Ranking antibody variants against a UPF0033 domain protein

Target, a UPF0033 domain-containing protein from Gammaproteobacteria: MTDDLQISCHLDTRGTRCPIPLLRAKQALKTMQPGELLEVLSTDPSAKGDFDAMLRHLPHEMVLHSQMAETPVVDRIVIRKGAE

Starting Fv, with heavy (HC) and light (LC) chains each numbered sequentially: VH: QVQLQESGPGLVKPSQTLSLTCSFSGFSITNELDLYGWIRQPSGKGLEWLAHINDEDSKYYNPSLKSRLTISKDTSKNQVSLKITSVTAADTAVYFCARHSLIKPLLVSWGQGTLVTVSS VL: DIQMTQSTSSLSASVGDRVTITCRASQSISKYLNWYQQKPGKAVKLLIYWASKLQSGVPSRFSGSGSGTDYTLTISSLQQEDFATYFCQQSYSKYLTFGQGTKLEIK

Predicted starting complex, target first:
């Protein structure tokens, strides 16, 4: 899938499972400025649900989720760093 | 083992500030995948969530009480604190500290609670 | 603000009974629903998370179900030690809310 999003940080977590994708994403967000976009790639089947749950309690927002038709399926999750 | 221990004044006079501290052992409050916070229960009544704070100092407050609440943490002492200003008898309750996991959004651990009474 | 309602404040039952406690949310909470047990003098205990998942160390007689706005906690065969108050709680919102509680009394 292609889009016009300006990704500031690319994070590849393919081949890892919960909680590694979540932990690495949270650590990457710490280094970013509000408004910047983080792209996370994951092959963990639970990734979308885990990120949905986590982000409900953080100031960041999932702005895109898509799946890439690969084996195993790759979830592409884009997160906007929030303020405060 | 993970333990949460509340410490509070027991008795506070109306209009004063109520201060509470939660000490954690067996677990660090710098954990990136957790929130730490406070819940209270007036005698014979339900549970009311008050506030949470994360490792980056992001703070969330119960909207109905936000103007009177301040949550903070001291990572060197592994402690989380709550202040409630301008207390009244309605603030009499058992106060619990709690740890909420971001991995599975649930309250994972609760303290035993500390009773605070607001009375003249 | 998501309101959680436990319509039954007190419920009487006998050891061995099947007990169901209900909880309703003011909007869909997508199974972000937890159940807790509270006994006097004891720490509050998590029983069920994500509406239906059993917390480690909790007896299998406890189970949870539901979706959308309607959720239930079931005790399949009530034991003496299950005499307690049970609370539901939603974590769909940043602003957590609890049901009023259902006190389970042994008849």
């Amino acid at each position: 899938m292609t889009d016009d999003l300006q990704i500031s940080c690319h994070l590849d977590t393919r081949g890892t499972r919960c909680p590694i994708p979540l932990l690495r994403a949270k650590q990457a967000l710490k280094t970013m400025q509000p408004g910047e976009l983080l792209e996370v790639l994951s092959t963990d089947p639970s990734a979308k649900g885990d990120f949905d749950a986590m982000l409900r309690h953080l100031p960041h927002e999932m702005v895109l989720h898509s799946q890439m038709a690969e084996t195993p399926v790759v979830d592409r999750i884009v997160i906007r760093k929030g303020a405060e | 083992q993970v333990q949460l221990q509340e410490s509070g004044p027991g008795l506070v006079k109306p209009s004063q500030t109520l201060s509470l501290t939660c000490s954690f052992s067996g677990f660090s409050i710098t954990n990136e995948l957790d929130l730490y916070g406070w819940i209270r229960q007036p005698s014979g009544k339900g549970l009311e969530w008050l506030a949470h704070i994360n490792d980056e100092d992001s703070k969330y407050y119960n909207p109905s009480l936000k103007s009177r609440l301040t949550i903070s943490k001291d990572t060197s002492k592994n402690q989380v604190s709550l202040k409630i200003t301008s207390v009244t008898a309605a603030d009499t309750a058992v106060y619990f500290c709690a740890r909420h996991s971001l991995i599975k959004p649930l309250l994972v651990s609760w303290g035993q609670g500390t009773l605070v009474t607001v009375s003249s | 603000d998501i309101q959680m309602t436990q319509s039954t404040s007190s419920l009487s039952a006998s050891v061995g009974d099947r007990v169901t406690i209900t909880c309703r949310a003011s909007q869909s909470i997508s199974k972000y629903l937890n159940w807790y047990q509270q006994k006097p003098g004891k720490a509050v205990k998590l029983l069920i998370y994500w509406a239906s998942k059993l917390q480690s160390g909790v007896p299998s007689r406890f189970s949870g179900s539901g979706s959308g706005t309607d959720y239930t906690l079931t005790i399949s065969s009530l034991q003496q030690e299950d005499f307690a108050t049970y609370f539901c709680q939603q974590s769909y919102s940043k602003y957590l809310t609890f049901g009023q509680g259902t006190k389970l009394e042994i008849k």

All structures and effects on binding described here are computed by a model, not measured.

1. What do HC P105M and LC S91H do together? Predicted binding is about the same, so the starting design remains the template. The methionine reaches target H57, where proline had no steady contact, and LC 91 keeps its backbone hydrogen bond to that residue. HC L102 loses H57 and HC E32 loses its hydrogen bond to target Q27, perhaps offsetting the gain.

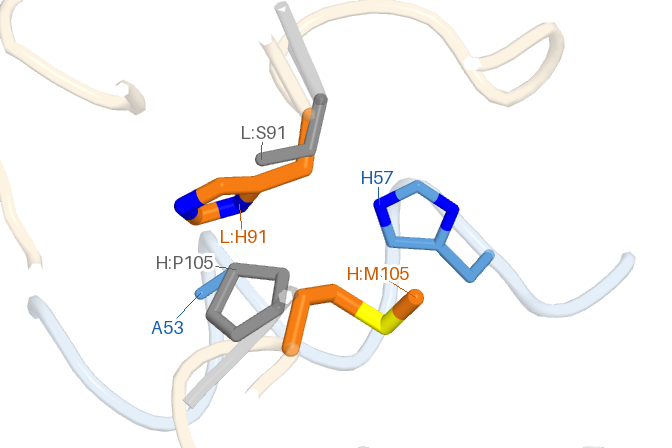
HC P105M and LC S91H, with old side chains gray, new ones orange, and target A53 and H57 blue. The close-ups each come from a single predicted structure, whose polar contacts are dashed; only those that persist from model to model count as bonds in the text.

2. How does HC E32L, in CDR-H1, fare? This mutant is predicted to bind more tightly and becomes the template. Leucine gives up glutamate's salt bridge with target K30 and hydrogen bond to Q27, but lies against target L23, K26, Q27 and K30, keeping the backbone bond to K26. This helix face seems to reward nonpolar contact, even along its polar side chains.

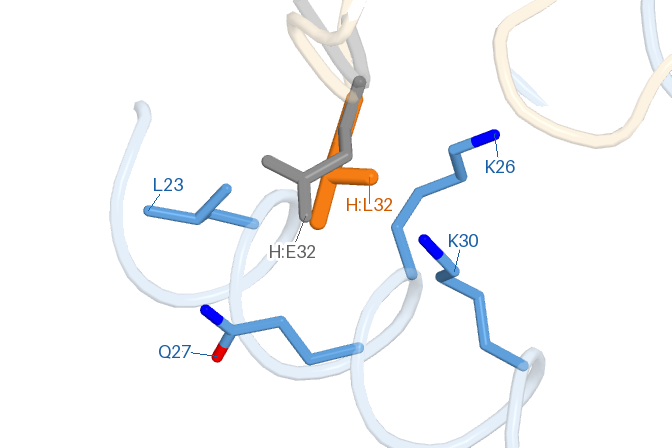
HC E32L beside target L23, K26, Q27 and K30.

3. What about HC E56I, in CDR-H2? It is much less likely to bind, by the model, and is dropped. The side chain leaves target K30 for P59 and E84. Although other contacts form nearby, HC D55 loses its salt bridge with K30 and HC L102 loses target H57. An acid probably suits this lysine-rich edge better.

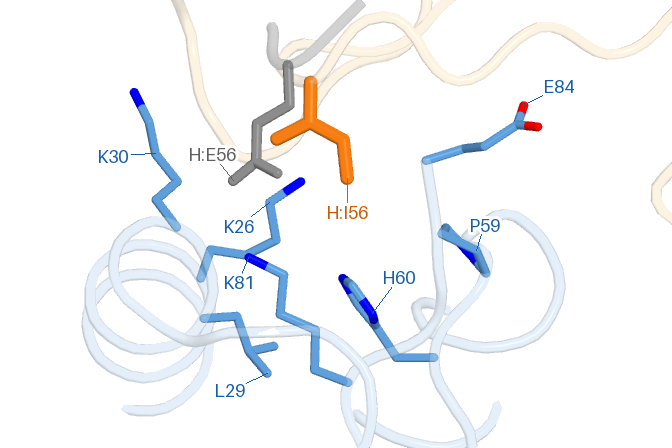
HC E56I among target K26, K30, P59, K81 and E84.

4. What follows from HC H100F, in CDR-H3? The mutation is predicted to be helpful and joins the template. Histidine only grazed target H57, whereas phenylalanine rests against it. The larger, nonpolar ring plausibly fills this space better, outweighing the lost contact between HC L32 and target K30.

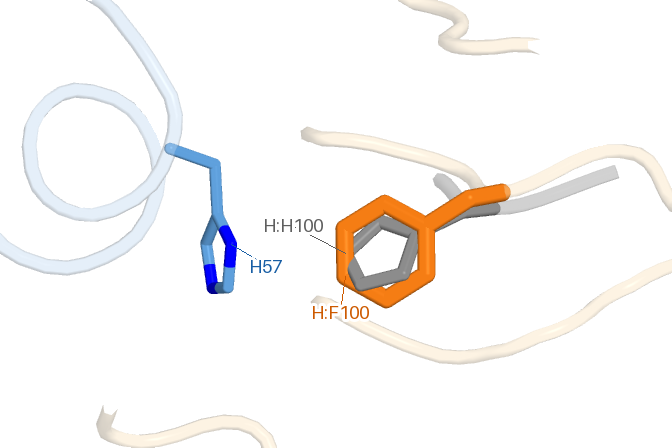
HC H100F next to target H57.

5. How does the pair HC I103A and LC Y92H compare? It is predicted to bind more weakly, so the template stands. Isoleucine sat against target P19, while alanine scarcely reaches P19 or L22. The histidine keeps tyrosine's contacts with target R56 and adds a hydrogen bond. Lost hydrophobic contact is the likelier cause, though neither mutation is tested alone.

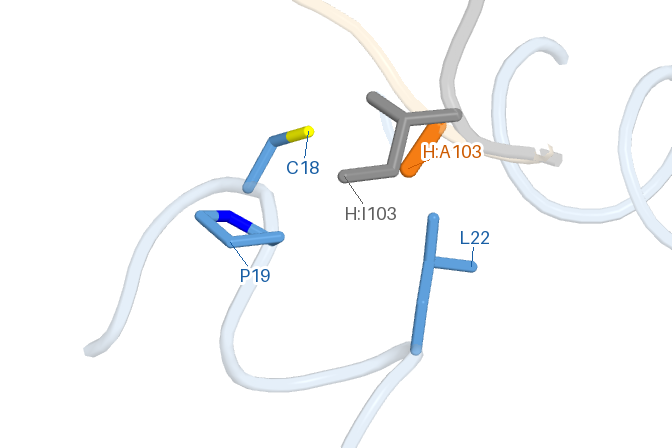
HC I103A with target C18, P19 and L22.

6. What happens with HC P105T and HC L106A, both in CDR-H3? By the model, this mutant is more likely to bind, and both mutations are carried forward. Threonine touches target A53 and H57 as proline did, HC 106 has no steady contact before or after, and HC L102 loses H57. These contacts do not explain the gain, and neither mutation can take sole credit.

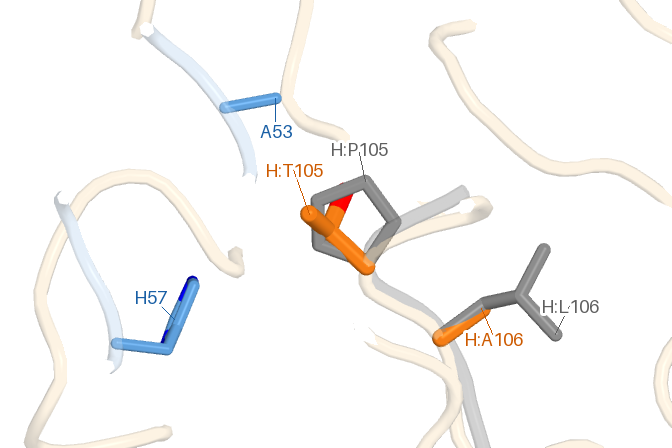
HC P105T and HC L106A with target A53 and H57.

7. What is the effect of HC F100Y with LC Y92E? The pair is predicted to be very harmful and is discarded. The new tyrosine adds a hydrogen bond to target H57, but HC T105 loses its contact there. Glutamate trades packing and a backbone hydrogen bond to target R56 for a salt bridge. New polar bonds evidently do not guarantee a better prediction.

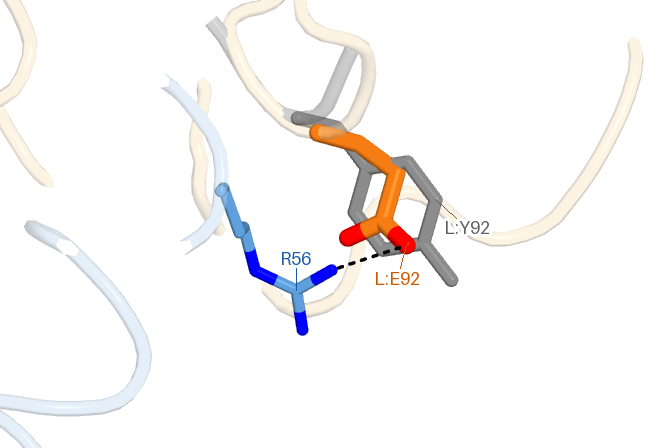
LC Y92E beside target R56.

8. How do HC L102R and LC W50Y fare together? Predicted binding is far weaker, and the template is kept. Leucine nestled against target M54 and L58, while tryptophan only brushed target D50 and A53. The model cannot place this mutant reliably, so its contacts are unknown. A charged arginine would plausibly fit that nonpolar patch poorly.

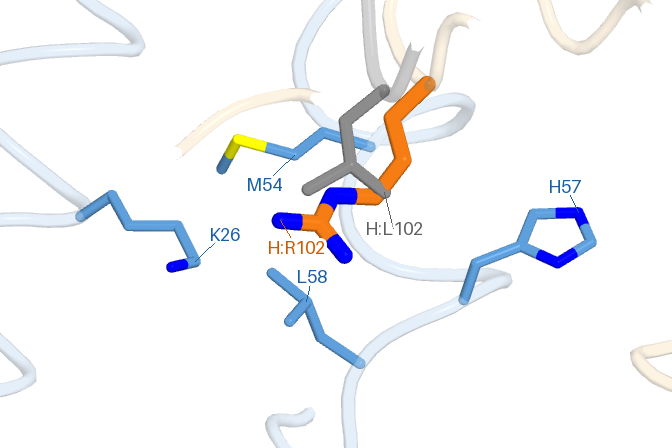
HC L102R with target K26, M54, H57 and L58.

9. What does HC Y60N do in CDR-H2? It is predicted to be harmless but brings no gain, so the template stays. Tyrosine leaned on target H57 and L58, whereas asparagine hardly touches H57. The ring's packing appears dispensable.

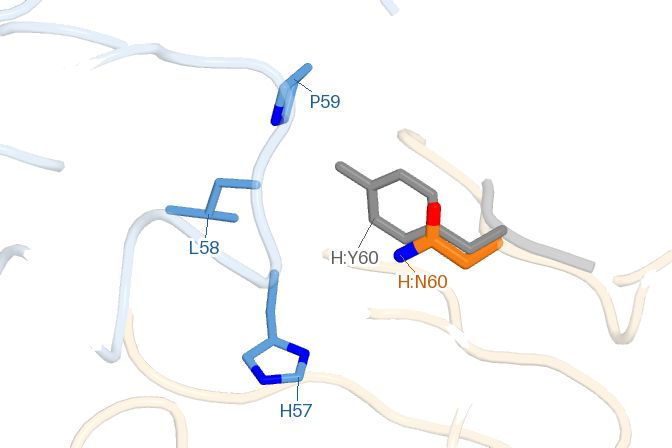
HC Y60N near target H57, L58 and P59.

10. And HC Y60H combined with LC Y32F? The mutant is about as likely to bind, by the model, and is not adopted. Histidine holds on to target H57 but not L58. In CDR-L1, phenylalanine covers target A53 and R56 just as tyrosine did, suggesting that the hydroxyl adds little.

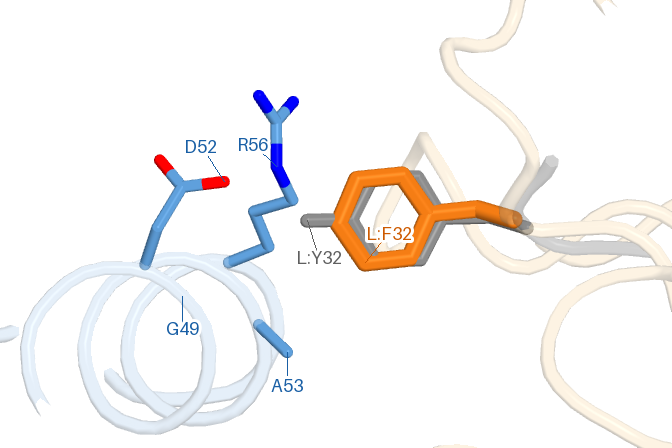
LC Y32F with target G49, D52, A53 and R56.

11. What does LC Y92E do alone? Predicted binding hardly moves, and the template is unchanged. A salt bridge again replaces tyrosine's contacts with target R56, while LC Y32 and LC K94 gain hydrogen bonds to that residue and HC L102 regains target H57. This points to HC F100Y, alone or in combination, as the problem in mutant 7, perhaps because its hydroxyl is hard to accommodate.

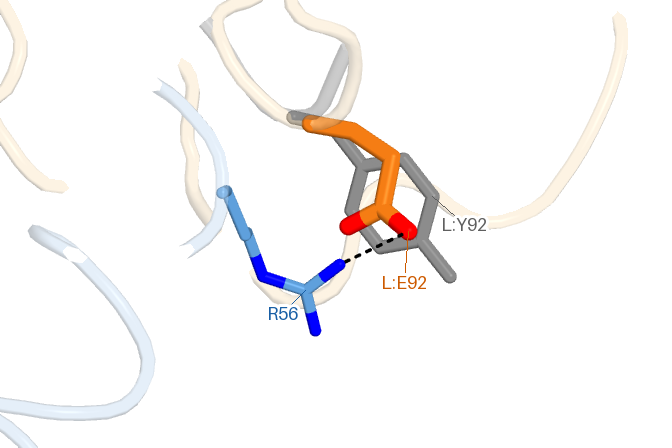
LC Y92E and target R56.

12. What comes of HC N54D with LC S91G? The pair is predicted to be neutral and is left out. HC 54 stays at the fringe of target L58 and P59, and LC K94 gains a hydrogen bond to the L58 backbone. Glycine keeps the bond to target H57, as histidine did earlier, presumably because LC 91 makes it through its backbone.

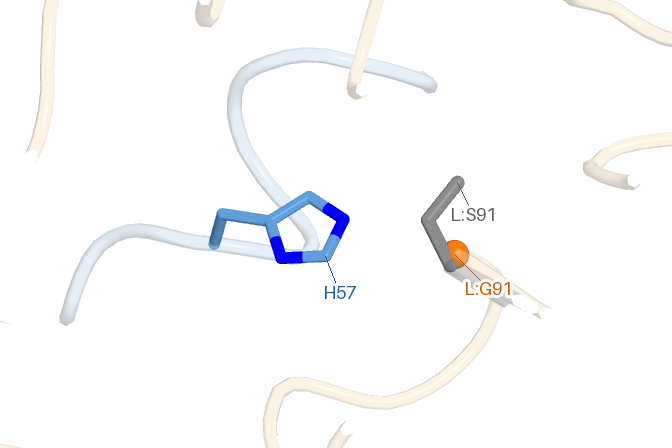
LC S91G next to target H57.

13. How do HC S58D and LC K94P compare with the template? They are predicted to bind about as tightly and are not retained. HC 58 shifts from target E84 to P59. Proline, like the lysine before it, only skims target R56 and H57. Both positions seem peripheral.

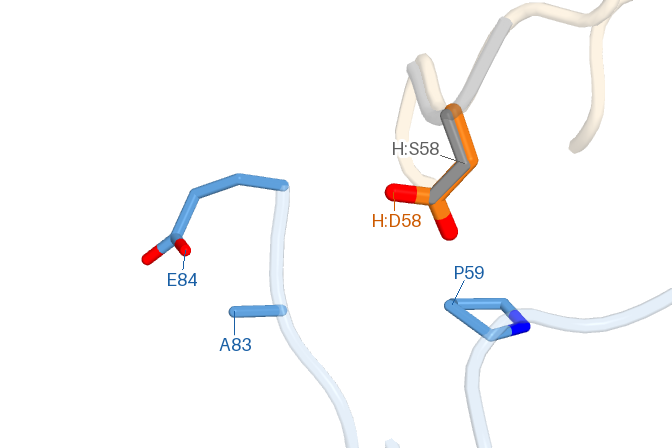
HC S58D with target P59, A83 and E84.

14. What about LC W50Y by itself, in CDR-L2? It is predicted to be harmless, and the template stands. The faint contacts with target D50 and A53 disappear, and HC L102 picks up target H57. HC L102R is therefore the probable cause of the large drop in mutant 8.

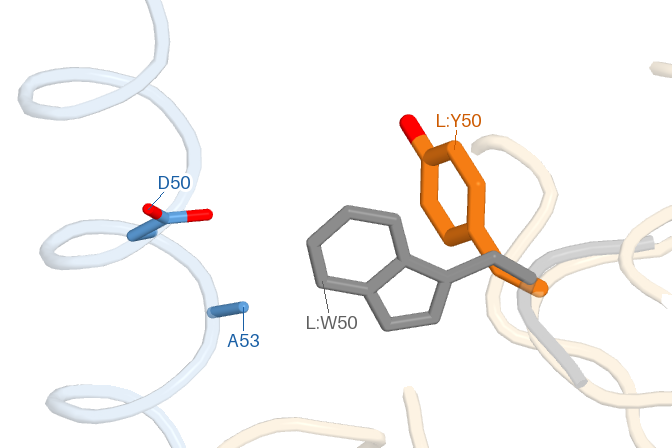
LC W50Y with target D50 and A53.

15. What does HC N54E change? By the model, it is about as likely to bind as the template, which is kept. The longer side chain reaches target L58 and forms a salt bridge with target K26, and LC K94 bonds to the L58 backbone. However, HC D55 loses its own bridge to K26, so one acid may simply replace another.

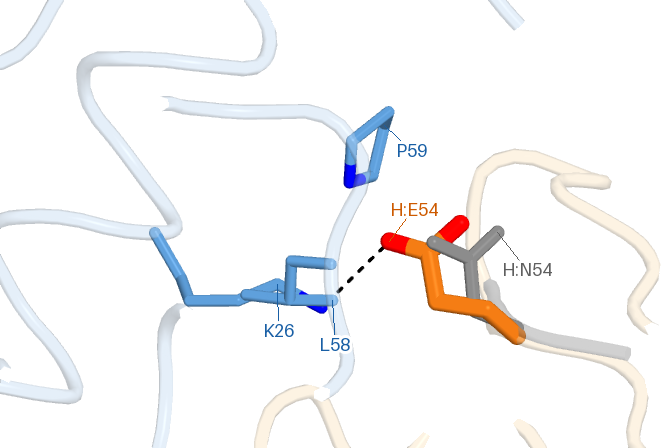
HC N54E beside target K26, L58 and P59.

The best design overall is mutant 6, which carries HC E32L, H100F, P105T and L106A. It is predicted to bind much more tightly than the starting design, and its interface is modelled with confidence.

Its sequence: VH: QVQLQESGPGLVKPSQTLSLTCSFSGFSITNLLDLYGWIRQPSGKGLEWLAHINDEDSKYYNPSLKSRLTISKDTSKNQVSLKITSVTAADTAVYFCARFSLIKTALVSWGQGTLVTVSS VL: DIQMTQSTSSLSASVGDRVTITCRASQSISKYLNWYQQKPGKAVKLLIYWASKLQSGVPSRFSGSGSGTDYTLTISSLQQEDFATYFCQQSYSKYLTFGQGTKLEIK

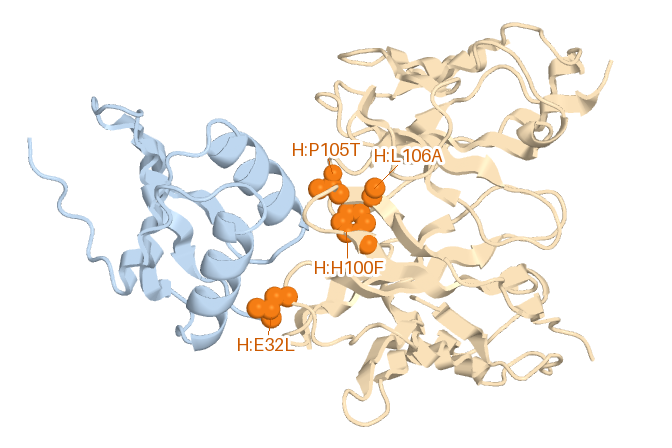
The final complex, with the target pale blue, the binder pale orange and the mutated side chains as orange spheres.

What does this target want from a binder? The predictions favor nonpolar cover on its helices. Leucines at HC 32 and 33 lie along target L22, L23, K26 and Q27. HC F100 meets target H57, HC L102 meets target M54 and L58, and HC I103 reaches the target loop at P19. HC T105, against target A53 and H57, is favored in combination with HC A106. Acids suit HC 55 and 56, which pair with target K26 and K81 in the best design.

The light chain supplies a ring at LC 32 and backbone hydrogen bonds from LC 91 and 92 to target H57 and R56. These positions tolerate substitution, as do LC 50 and 94 and HC 54, 58 and 60. The predictions argue against isoleucine at HC 56 and, by inference from paired mutations, against arginine at HC 102, tyrosine at HC 100 and, less certainly, a small side chain at HC 103.